# Reading an interface: a minibinder for phage P2 repressor protein C

The target is repressor protein C from Escherichia phage P2, and the binder is a 94-residue minibinder.

Target sequence: MSNTISEKIVLMRKSEYLSRQQLADLTGVPYGTLSYYESGRSTPPTDVMMNILQTPQFTKYTLWFMTNQIAPEFGQIAPALAHFGQNETTSPHSGQKTG

Starting design: MTEREKAIEKYPKNLFTNALRFLFRQFAGGDPELSAYADEMAATEPGSPEREAAKERFLSVLAEKDEARARRVREILRAFDKNYRAEVERAKKQ

Structure prediction before any mutation:
């Protein structure tokens, strides 16, 4: 049902067709460190996580990242690869309690 | 609050606070009046009565402009608070 922080970072990156190196370049996070975050080996510190979320391609995912909800009327959507949870894109079911 | 409880809550508190600050700027949608109230809110301590009053001030002004949008922001804030509390509880169980 809900995604981990590491899974959400991967979903955002892949939905924007970014390589891990491209995301590293955009965020200033070293490639190897980003690899640890995406594998779940390490959790980004708050300032690093906010830096990632403030990447221009990702700012529209902020609400989804924090709450698993969207608000398209405020420009807040889910990454394309994550829409099977809940959204307005007509997924078969949204708001699953358990996965 | 014990030092362990403070440490446990530090990460979710800091992350949720910063994300909420950004989201209120999005809720303001470029409106200068709403943006000023969002900035006022951002200057308060999370969880304080001052923060709650600032949120209500923003929502009151937004409701004068667009009642449906204000209602949506209230729903979003409830979801935000629910997820914050869930993350704090998850951290305490570790």
């Amino acid at each position: 049902m809900s995604n981990t922080i590491s899974e959400k970072i991967v979903l955002m990156r892949k939905s924007e067709y970014l390589s891990r190196q491209q995301l590293a370049d955009l965020t200033g996070v070293p490639y190897g460190t980003l690899s640890y975050y995406e594998s779940g080996r390490s959790t980004p510190p708050t300032d690093v996580m906010m830096n990632i979320l403030q990447t221009p391609q990702f700012t529209k995912y902020t609400l989804w990242f924090m709450t698993n909800q969207i608000a398209p009327e405020f420009g807040q959507i889910a990454p394309a690869l994550a829409h099977f949870g809940q959204n307005e894109t007509t997924s078969p079911h949204s708001g699953q309690k358990t996965g | 609050m014990t030092e362990r409880e403070k440490a446990i809550e530090k990460y979710p508190k800091n992350l949720f606070t910063n994300a909420l600050r950004f989201l209120f700027r999005q809720f303001a949608g470029g409106d200068p009046e709403l943006s000023a109230y969002a900035d006022e809110m951002a200057a308060t301590e999370p969880g304080s009565p001052e923060r709650e009053a600032a949120k209500e001030r923003f929502l009151s002004v937004l409701a004068e402009k667009d009642e449906a949008r204000a209602r949506r922001v209230r729903e979003i804030l409830r979801a935000f608070d629910k997820n914050y509390r869930a993350e704090v509880e998850r951290a305490k169980k570790q």

Every structure here, and every verdict on binding, comes from computation rather than measurement.

The binder meets the target with two helices. On helix 1, Tyr11 lies against the target's Ile5, Thr43 and Pro45, while Leu15, Phe16 and Ala19 gather around target Met66. Farther along, Phe22 and Leu23 cover a patch formed by target Thr59, Thr62 and Leu63, and Phe27 reaches target Phe74. On helix 4, Arg69, Val73 and Ile76 meet that same ring, Arg72 forms a salt bridge with target Glu73, and Phe80 rests on target Met66 and Thr67.

Each mutant is compared with the working design, meaning the best one so far.

## 1. R69K/N83S

Problem: How would you describe the impact of R69K/N83S on binding?

Solution: Slightly positive, by the prediction. Lys69 still touches target Phe74 but lacks arginine's hydrogen bond to the backbone of target Glu73. Ser83 sits against target Thr67, where asparagine bonds to the backbone. Losing hydrogen bonds does not explain a gain, and neither edit can take sole credit. Both enter the working design.

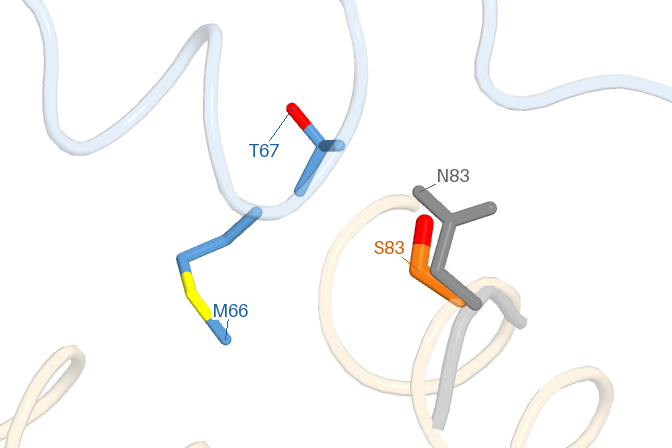
N83S beside target Met66 and Thr67, with the old side chain in gray, the new one in orange and target residues in blue. Each close-up shows one of several predicted models, with close polar atoms joined by dashes; some don't hold up in repeat predictions, and the text doesn't count them.

## 2. N18I

Problem: Is binding to the target diminished in the N18I mutant?

Solution: No, predicted binding is about the same. On helix 1, isoleucine touches target Met50 just as asparagine does, and the backbone of binder Tyr11 gains a hydrogen bond to target Thr46. A greasy side chain looks a natural partner for methionine, but that alone seems to add little. Asn18 stays.

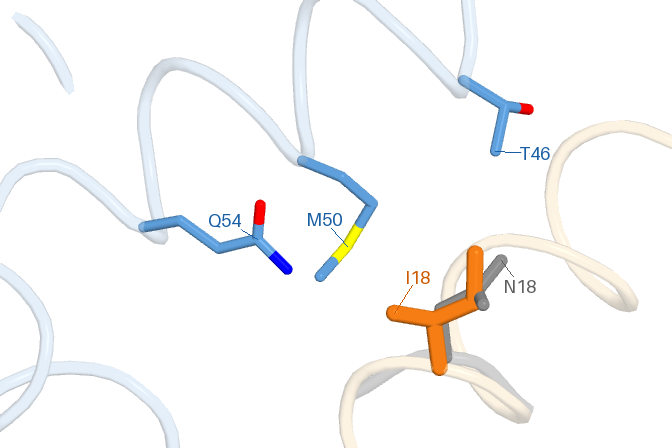
N18I with target Thr46, Met50 and Gln54.

## 3. R72F/S83F

Problem: Is R72F/S83F harmful or helpful to the complex?

Solution: It is predicted to be very harmful. In the working design, Arg72 pairs with target Glu73 and hydrogen-bonds to the backbone of target Ile70, while Ser83 touches target Thr67. The mutant cannot be placed reliably, so its contacts are unknown. Phenylalanine can supply neither of arginine's polar interactions, a plausible cause, though bulk at position 83 may contribute. Neither edit is kept.

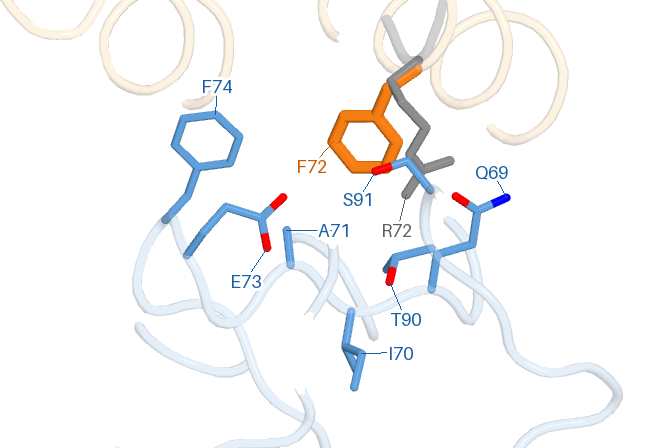
R72F near target Ile70, Glu73 and Phe74, with the old binder laid onto the new pose.

## 4. A19Q/S83N

Problem: Which better describes A19Q/S83N: a stronger binder than the working design, or a weaker one?

Solution: A weaker one, as modelled. Ala19 touches target Met66, and the longer glutamine also reaches target Leu53 and Thr62, while binder Leu15 loses target Met50. Asn83 stays against target Thr67. A polar amide may be unwelcome in the largely hydrophobic patch around position 19, although the two edits are not separated. Both are dropped.

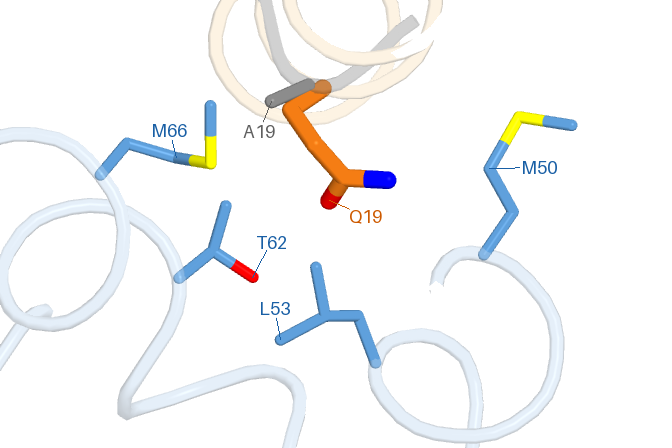
A19Q among target Met50, Leu53, Thr62 and Met66.

## 5. A19M/S83G

Problem: What impact does A19M/S83G have on binding?

Solution: A negative one, the prediction says. Met19 reaches target Met50 and Leu53 as well as Met66, but binder Leu15 again loses target Met50. Gly83 gives up the contact with target Thr67. Polar and nonpolar replacements for Ala19 have now disturbed the same neighbor, which suggests crowding, though each comes with an edit at position 83. The working design is unchanged.

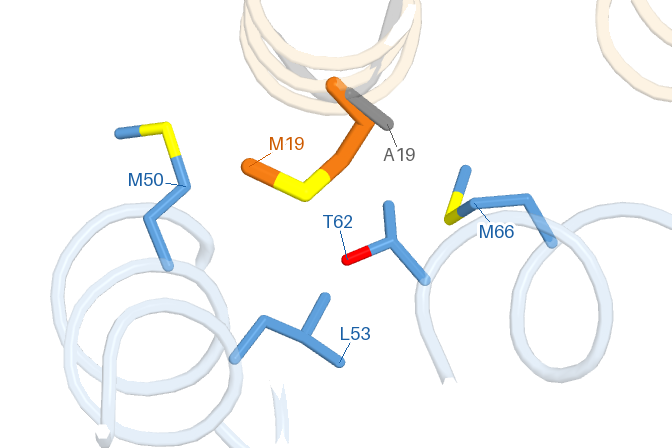
A19M among target Met50, Leu53, Thr62 and Met66.

## 6. K69W

Problem: Does K69W diminish binding to the target?

Solution: Yes, computed binding is diminished. Tryptophan meets target Phe74, as lysine does, and finds no new partner. Across the interface, binder Tyr11 gains a backbone hydrogen bond to target Thr46 but loses its hold on target Pro44 and Pro45. The large ring may alter how the binder settles. Lys69 stays.

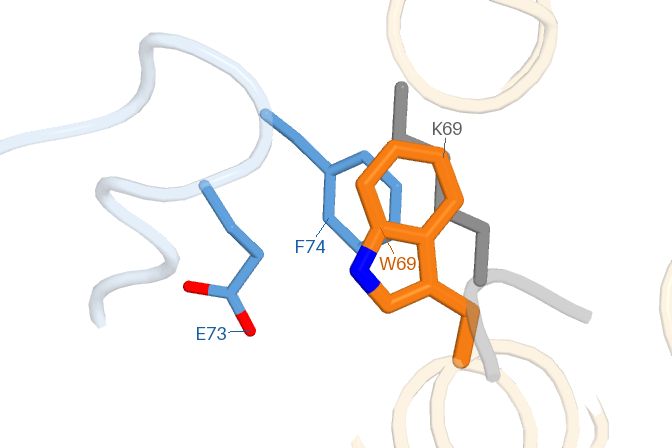
K69W beside target Glu73 and Phe74.

## 7. A79E

Problem: Does A79E help or harm the complex?

Solution: Neither; it is predicted to be roughly neutral. Ala79, on helix 4, only grazes target Thr67 and Gln69, whereas glutamate makes fuller contact with Gln69. This looks like a rim position, with room for a charge but little reward for it. The edit is not kept.

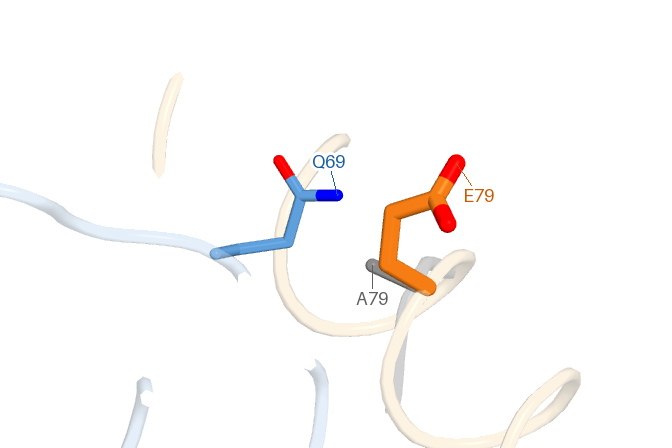
A79E beside target Gln69.

## 8. N14Y/F22H

Problem: Is N14Y/F22H a stronger or a weaker binder than the working design?

Solution: Weaker, according to the prediction. Both helix 1 positions keep their partners: Tyr14 touches target Thr46, and His22 touches target Thr59 and Thr62. Elsewhere, binder Ser83 loses target Thr67. The contacts offer no clear explanation; the smaller, more polar histidine may cover its patch less well, or tyrosine may fit poorly. Both edits are left behind.

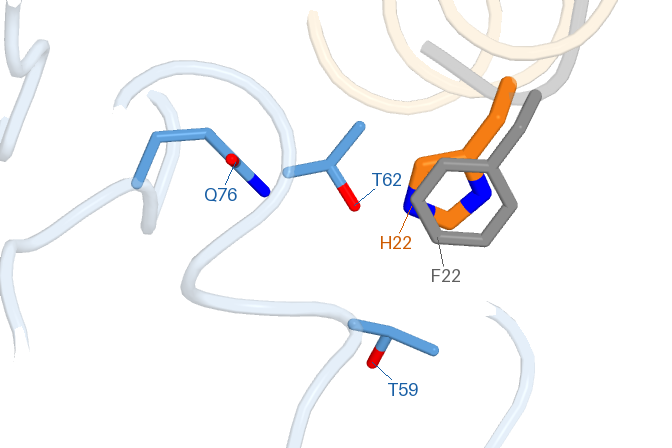
F22H with target Thr59, Thr62 and Gln76.

## 9. A70Q/K93R

Problem: How would you describe the effect of A70Q/K93R on binding?

Solution: Negligible, as computed. Both positions lie on helix 4, and neither has a lasting contact with the target before or after. Belonging to a binding helix seems to matter little when the side chain has no partner. The working design stands.

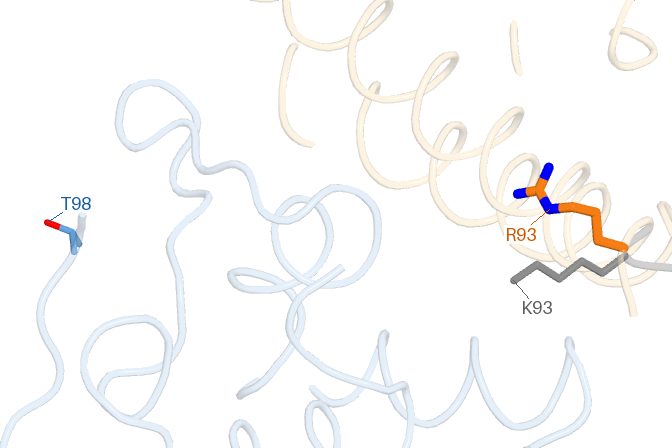
K93R with target Thr98.

## 10. L23K/F27I

Problem: Is binding diminished in the L23K/F27I mutant?

Solution: Yes, and the predicted loss is large. Leu23 nestles against target Thr62, Leu63 and Gln76. Lysine abandons the first two and hydrogen-bonds to the backbone of target Phe74, a residue that Ile27 touches just as Phe27 does. The whole binder shifts, and its Tyr11 loses target Pro44, Pro45 and Thr46. Putting a charge in a hydrophobic seat is the likely problem. The pair is rejected.

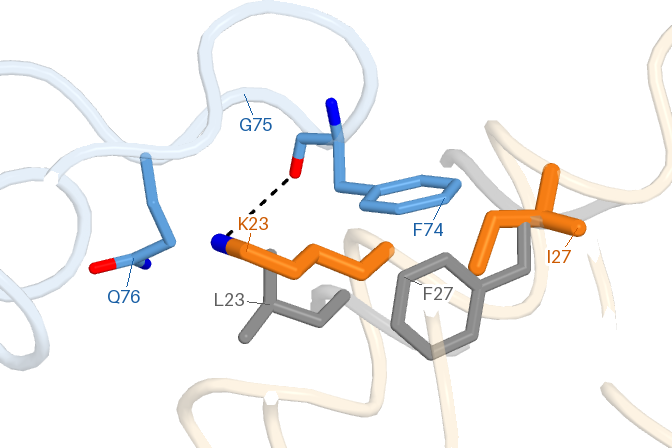
L23K/F27I near target Phe74, Gly75 and Gln76, with the old binder laid onto the new pose.

## 11. N18K/F27I

Problem: Is N18K/F27I harmful or helpful to the complex?

Solution: Helpful, by a wide predicted margin. Lys18 keeps asparagine's contact with target Met50 and extends to target Thr46, while Ile27 stays on target Phe74. Their neighbors on helix 1 adjust: Leu15 gains target Thr46, Phe22 trades target Thr62 for Gln54, and Gln26 hydrogen-bonds to target Gln76.

Lysine's long carbon chain can lie along methionine while leaving its charge exposed, and the smaller isoleucine may let the helix settle better. The credit cannot be divided, but F27I's presence here points to L23K as the trouble in the previous mutant. Both N18K and F27I join the working design.

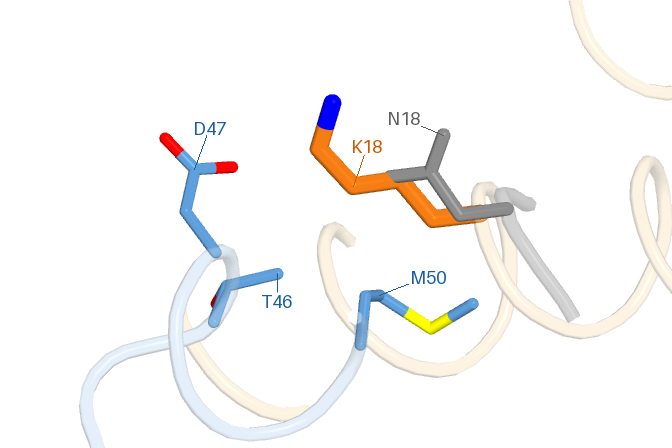
N18K with target Thr46, Asp47 and Met50.

## 12. K18V/F22E

Problem: Which better describes K18V/F22E: stronger than the working design, or weaker?

Solution: Far weaker, as modelled. Val18 retains target Thr46 and Met50, but binder Leu15 loses both. Glu22 hydrogen-bonds to target Gln54 and gives up phenylalanine's contact with target Thr59. Since isoleucine, a close relative of valine, is tolerated at position 18 in mutant 2, suspicion falls on swapping an aromatic ring for a charge. Losing lysine may also cost something. Neither edit is kept.

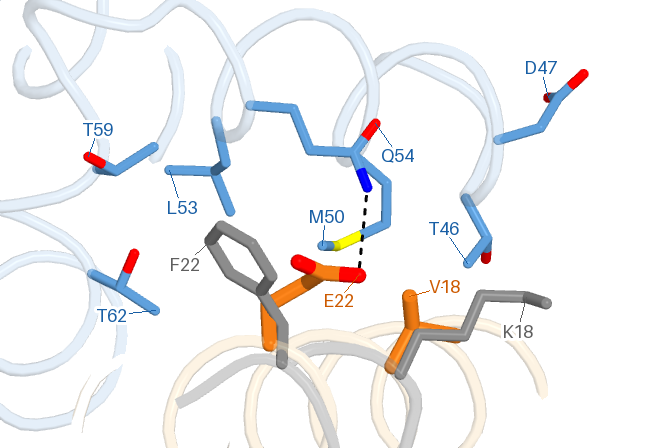
K18V/F22E with target Thr46, Met50, Gln54 and Thr59.

## 13. S83M

Problem: What is the impact of S83M on binding?

Solution: It is expected to be negligible. In the current working design, Ser83 touches target Thr67 and hydrogen-bonds to the backbone of target Met66. Methionine keeps the contact and loses the bond, so neither that bond nor a small side chain appears essential. This also makes the loss of Arg72 the likelier culprit in mutant 3. Ser83 stays.

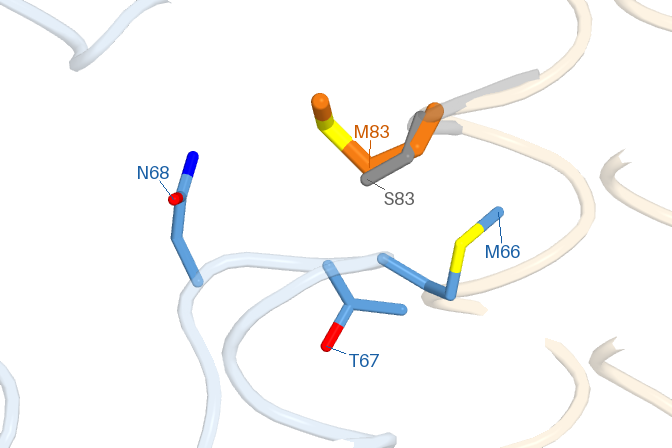
S83M beside target Met66, Thr67 and Asn68.

## 14. N14D

Problem: Does N14D diminish binding to the target?

Solution: No; predicted binding is slightly enhanced. Asn14 simply rests against target Thr46, whereas aspartate adds a hydrogen bond to it. Binder Lys18 now bonds to the same threonine, although binder Gln26 loses its bond to target Gln76. A carboxylate is a good hydrogen-bond acceptor, and it may also help orient the lysine one helical turn away. N14D is carried forward.

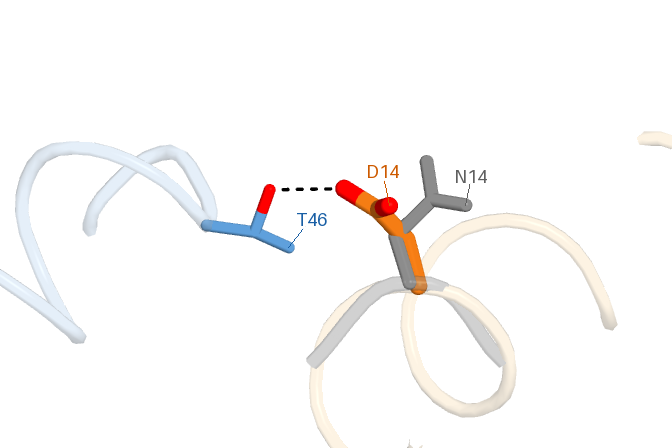
N14D beside target Thr46.

## 15. Q26R

Problem: Does Q26R harm the complex or help it?

Solution: Neither; the computed effect is roughly neutral. Gln26, on helix 1, only brushes target Thr59, Thr62 and Gln76, and arginine makes similarly faint contact with Thr59 and Gln76. The added charge apparently finds no partner among these uncharged residues. Gln26 remains.

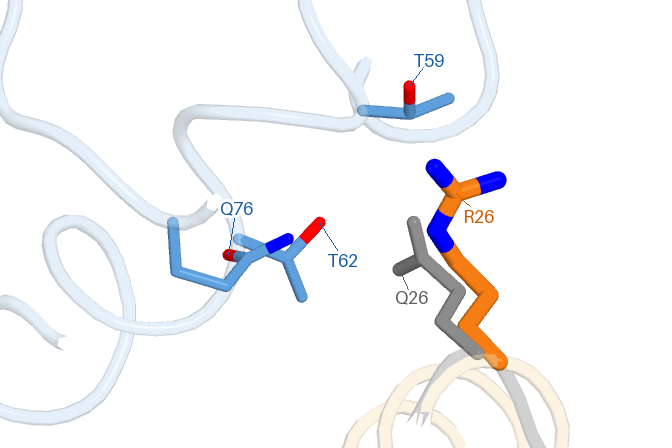
Q26R with target Thr59, Thr62 and Gln76.

## 16. Y37K/K82E

Problem: Is Y37K/K82E a stronger binder than the working design, or a weaker one?

Solution: Neither; it is predicted to bind equivalently. Position 37 on helix 2 and position 82 on helix 4 have no steady target partner in either version, which probably explains why their charges can change so freely. The edits are not adopted.

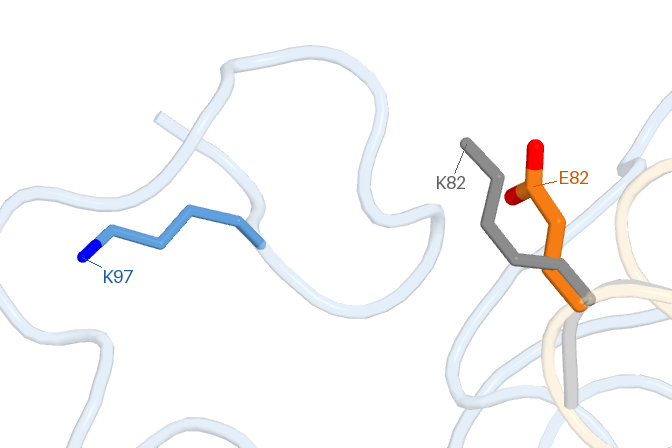
K82E with target Lys97.

## 17. R90E

Problem: How would you describe the impact of R90E on binding?

Solution: Negligible, by the prediction. Arg90, near the end of helix 4, makes no consistent target contact. Glutamate lies against target Gln96, Lys97 and Thr98 and hydrogen-bonds to their backbone. That looks impressive, but these residues belong to the target's C-terminal tail, which may be too mobile to offer a useful grip. Arg90 stays.

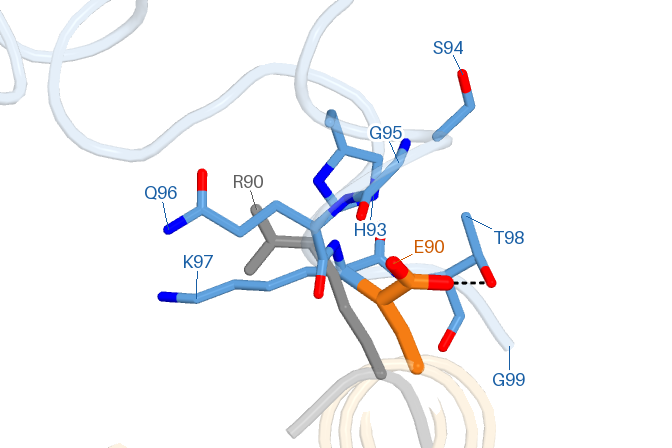
R90E with the target segment from His93 to Gly99.

## 18. Y11P/R90E

Problem: Is binding to the target diminished in the Y11P/R90E mutant?

Solution: Yes, modelled binding is diminished. Tyr11 touches target Ile5, Thr43, Pro45 and Thr46 and hydrogen-bonds to the backbone of target Pro44. Proline keeps none of this, and binder Asp14 and Lys18 lose their hydrogen bonds to target Thr46. Glu90 does not hold the target's tail this time. With R90E neutral alone, Y11P is the likely cause: it removes an aromatic anchor and may distort the local backbone. Neither edit is kept.

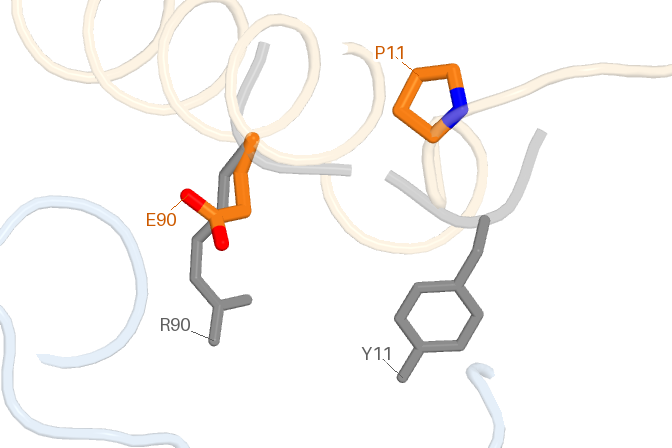
Y11P/R90E with the old binder laid onto the new pose and no target residue close enough to draw.

## What this target wants from a binder

The best design overall is mutant 14, which carries N14D/N18K/F27I/R69K/N83S. It is predicted to bind far better than the start, and its interface is modelled with confidence.

Final design: MTEREKAIEKYPKDLFTKALRFLFRQIAGGDPELSAYADEMAATEPGSPEREAAKERFLSVLAEKDEAKARRVREILRAFDKSYRAEVERAKKQ

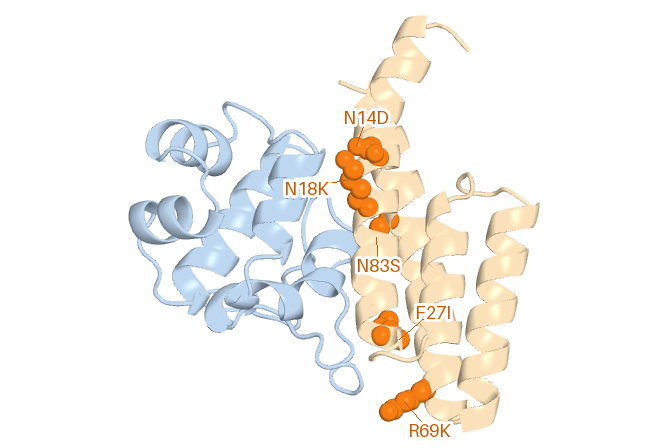
The final complex, with the target in pale blue, the binder in pale orange and side chains that differ from the start as orange spheres.

The predictions favor a hydrophobic center. Binder Leu15, Phe16, Ala19 and Phe80 surround target Met66, Leu23 and Ile76 cover target Leu63, and Ile27 and Val73 meet target Phe74. Several of these are never edited, so their importance is inferred from the structure. Small alanine appears to suit binder position 19, phenylalanine position 22 and leucine position 23, though that evidence comes from paired edits.

Around the center, they favor specific polar partners: binder Tyr11 bonding to target Pro44, Asp14 and Lys18 converging on target Thr46, and Arg72 pairing with target Glu73. The largest predicted gain belongs to binder Lys18 and Ile27 together. Binder position 83 accepts serine or methionine, and the edits tried at positions 26 and 79, or away from the main interface, make little difference.

The predictions argue against charges at binder positions 22 and 23, longer side chains at 19, tryptophan at 69, and giving up Tyr11 or Arg72. They favor a well-seated center with its polar anchors intact over extra contacts at the rim or along the target's tail.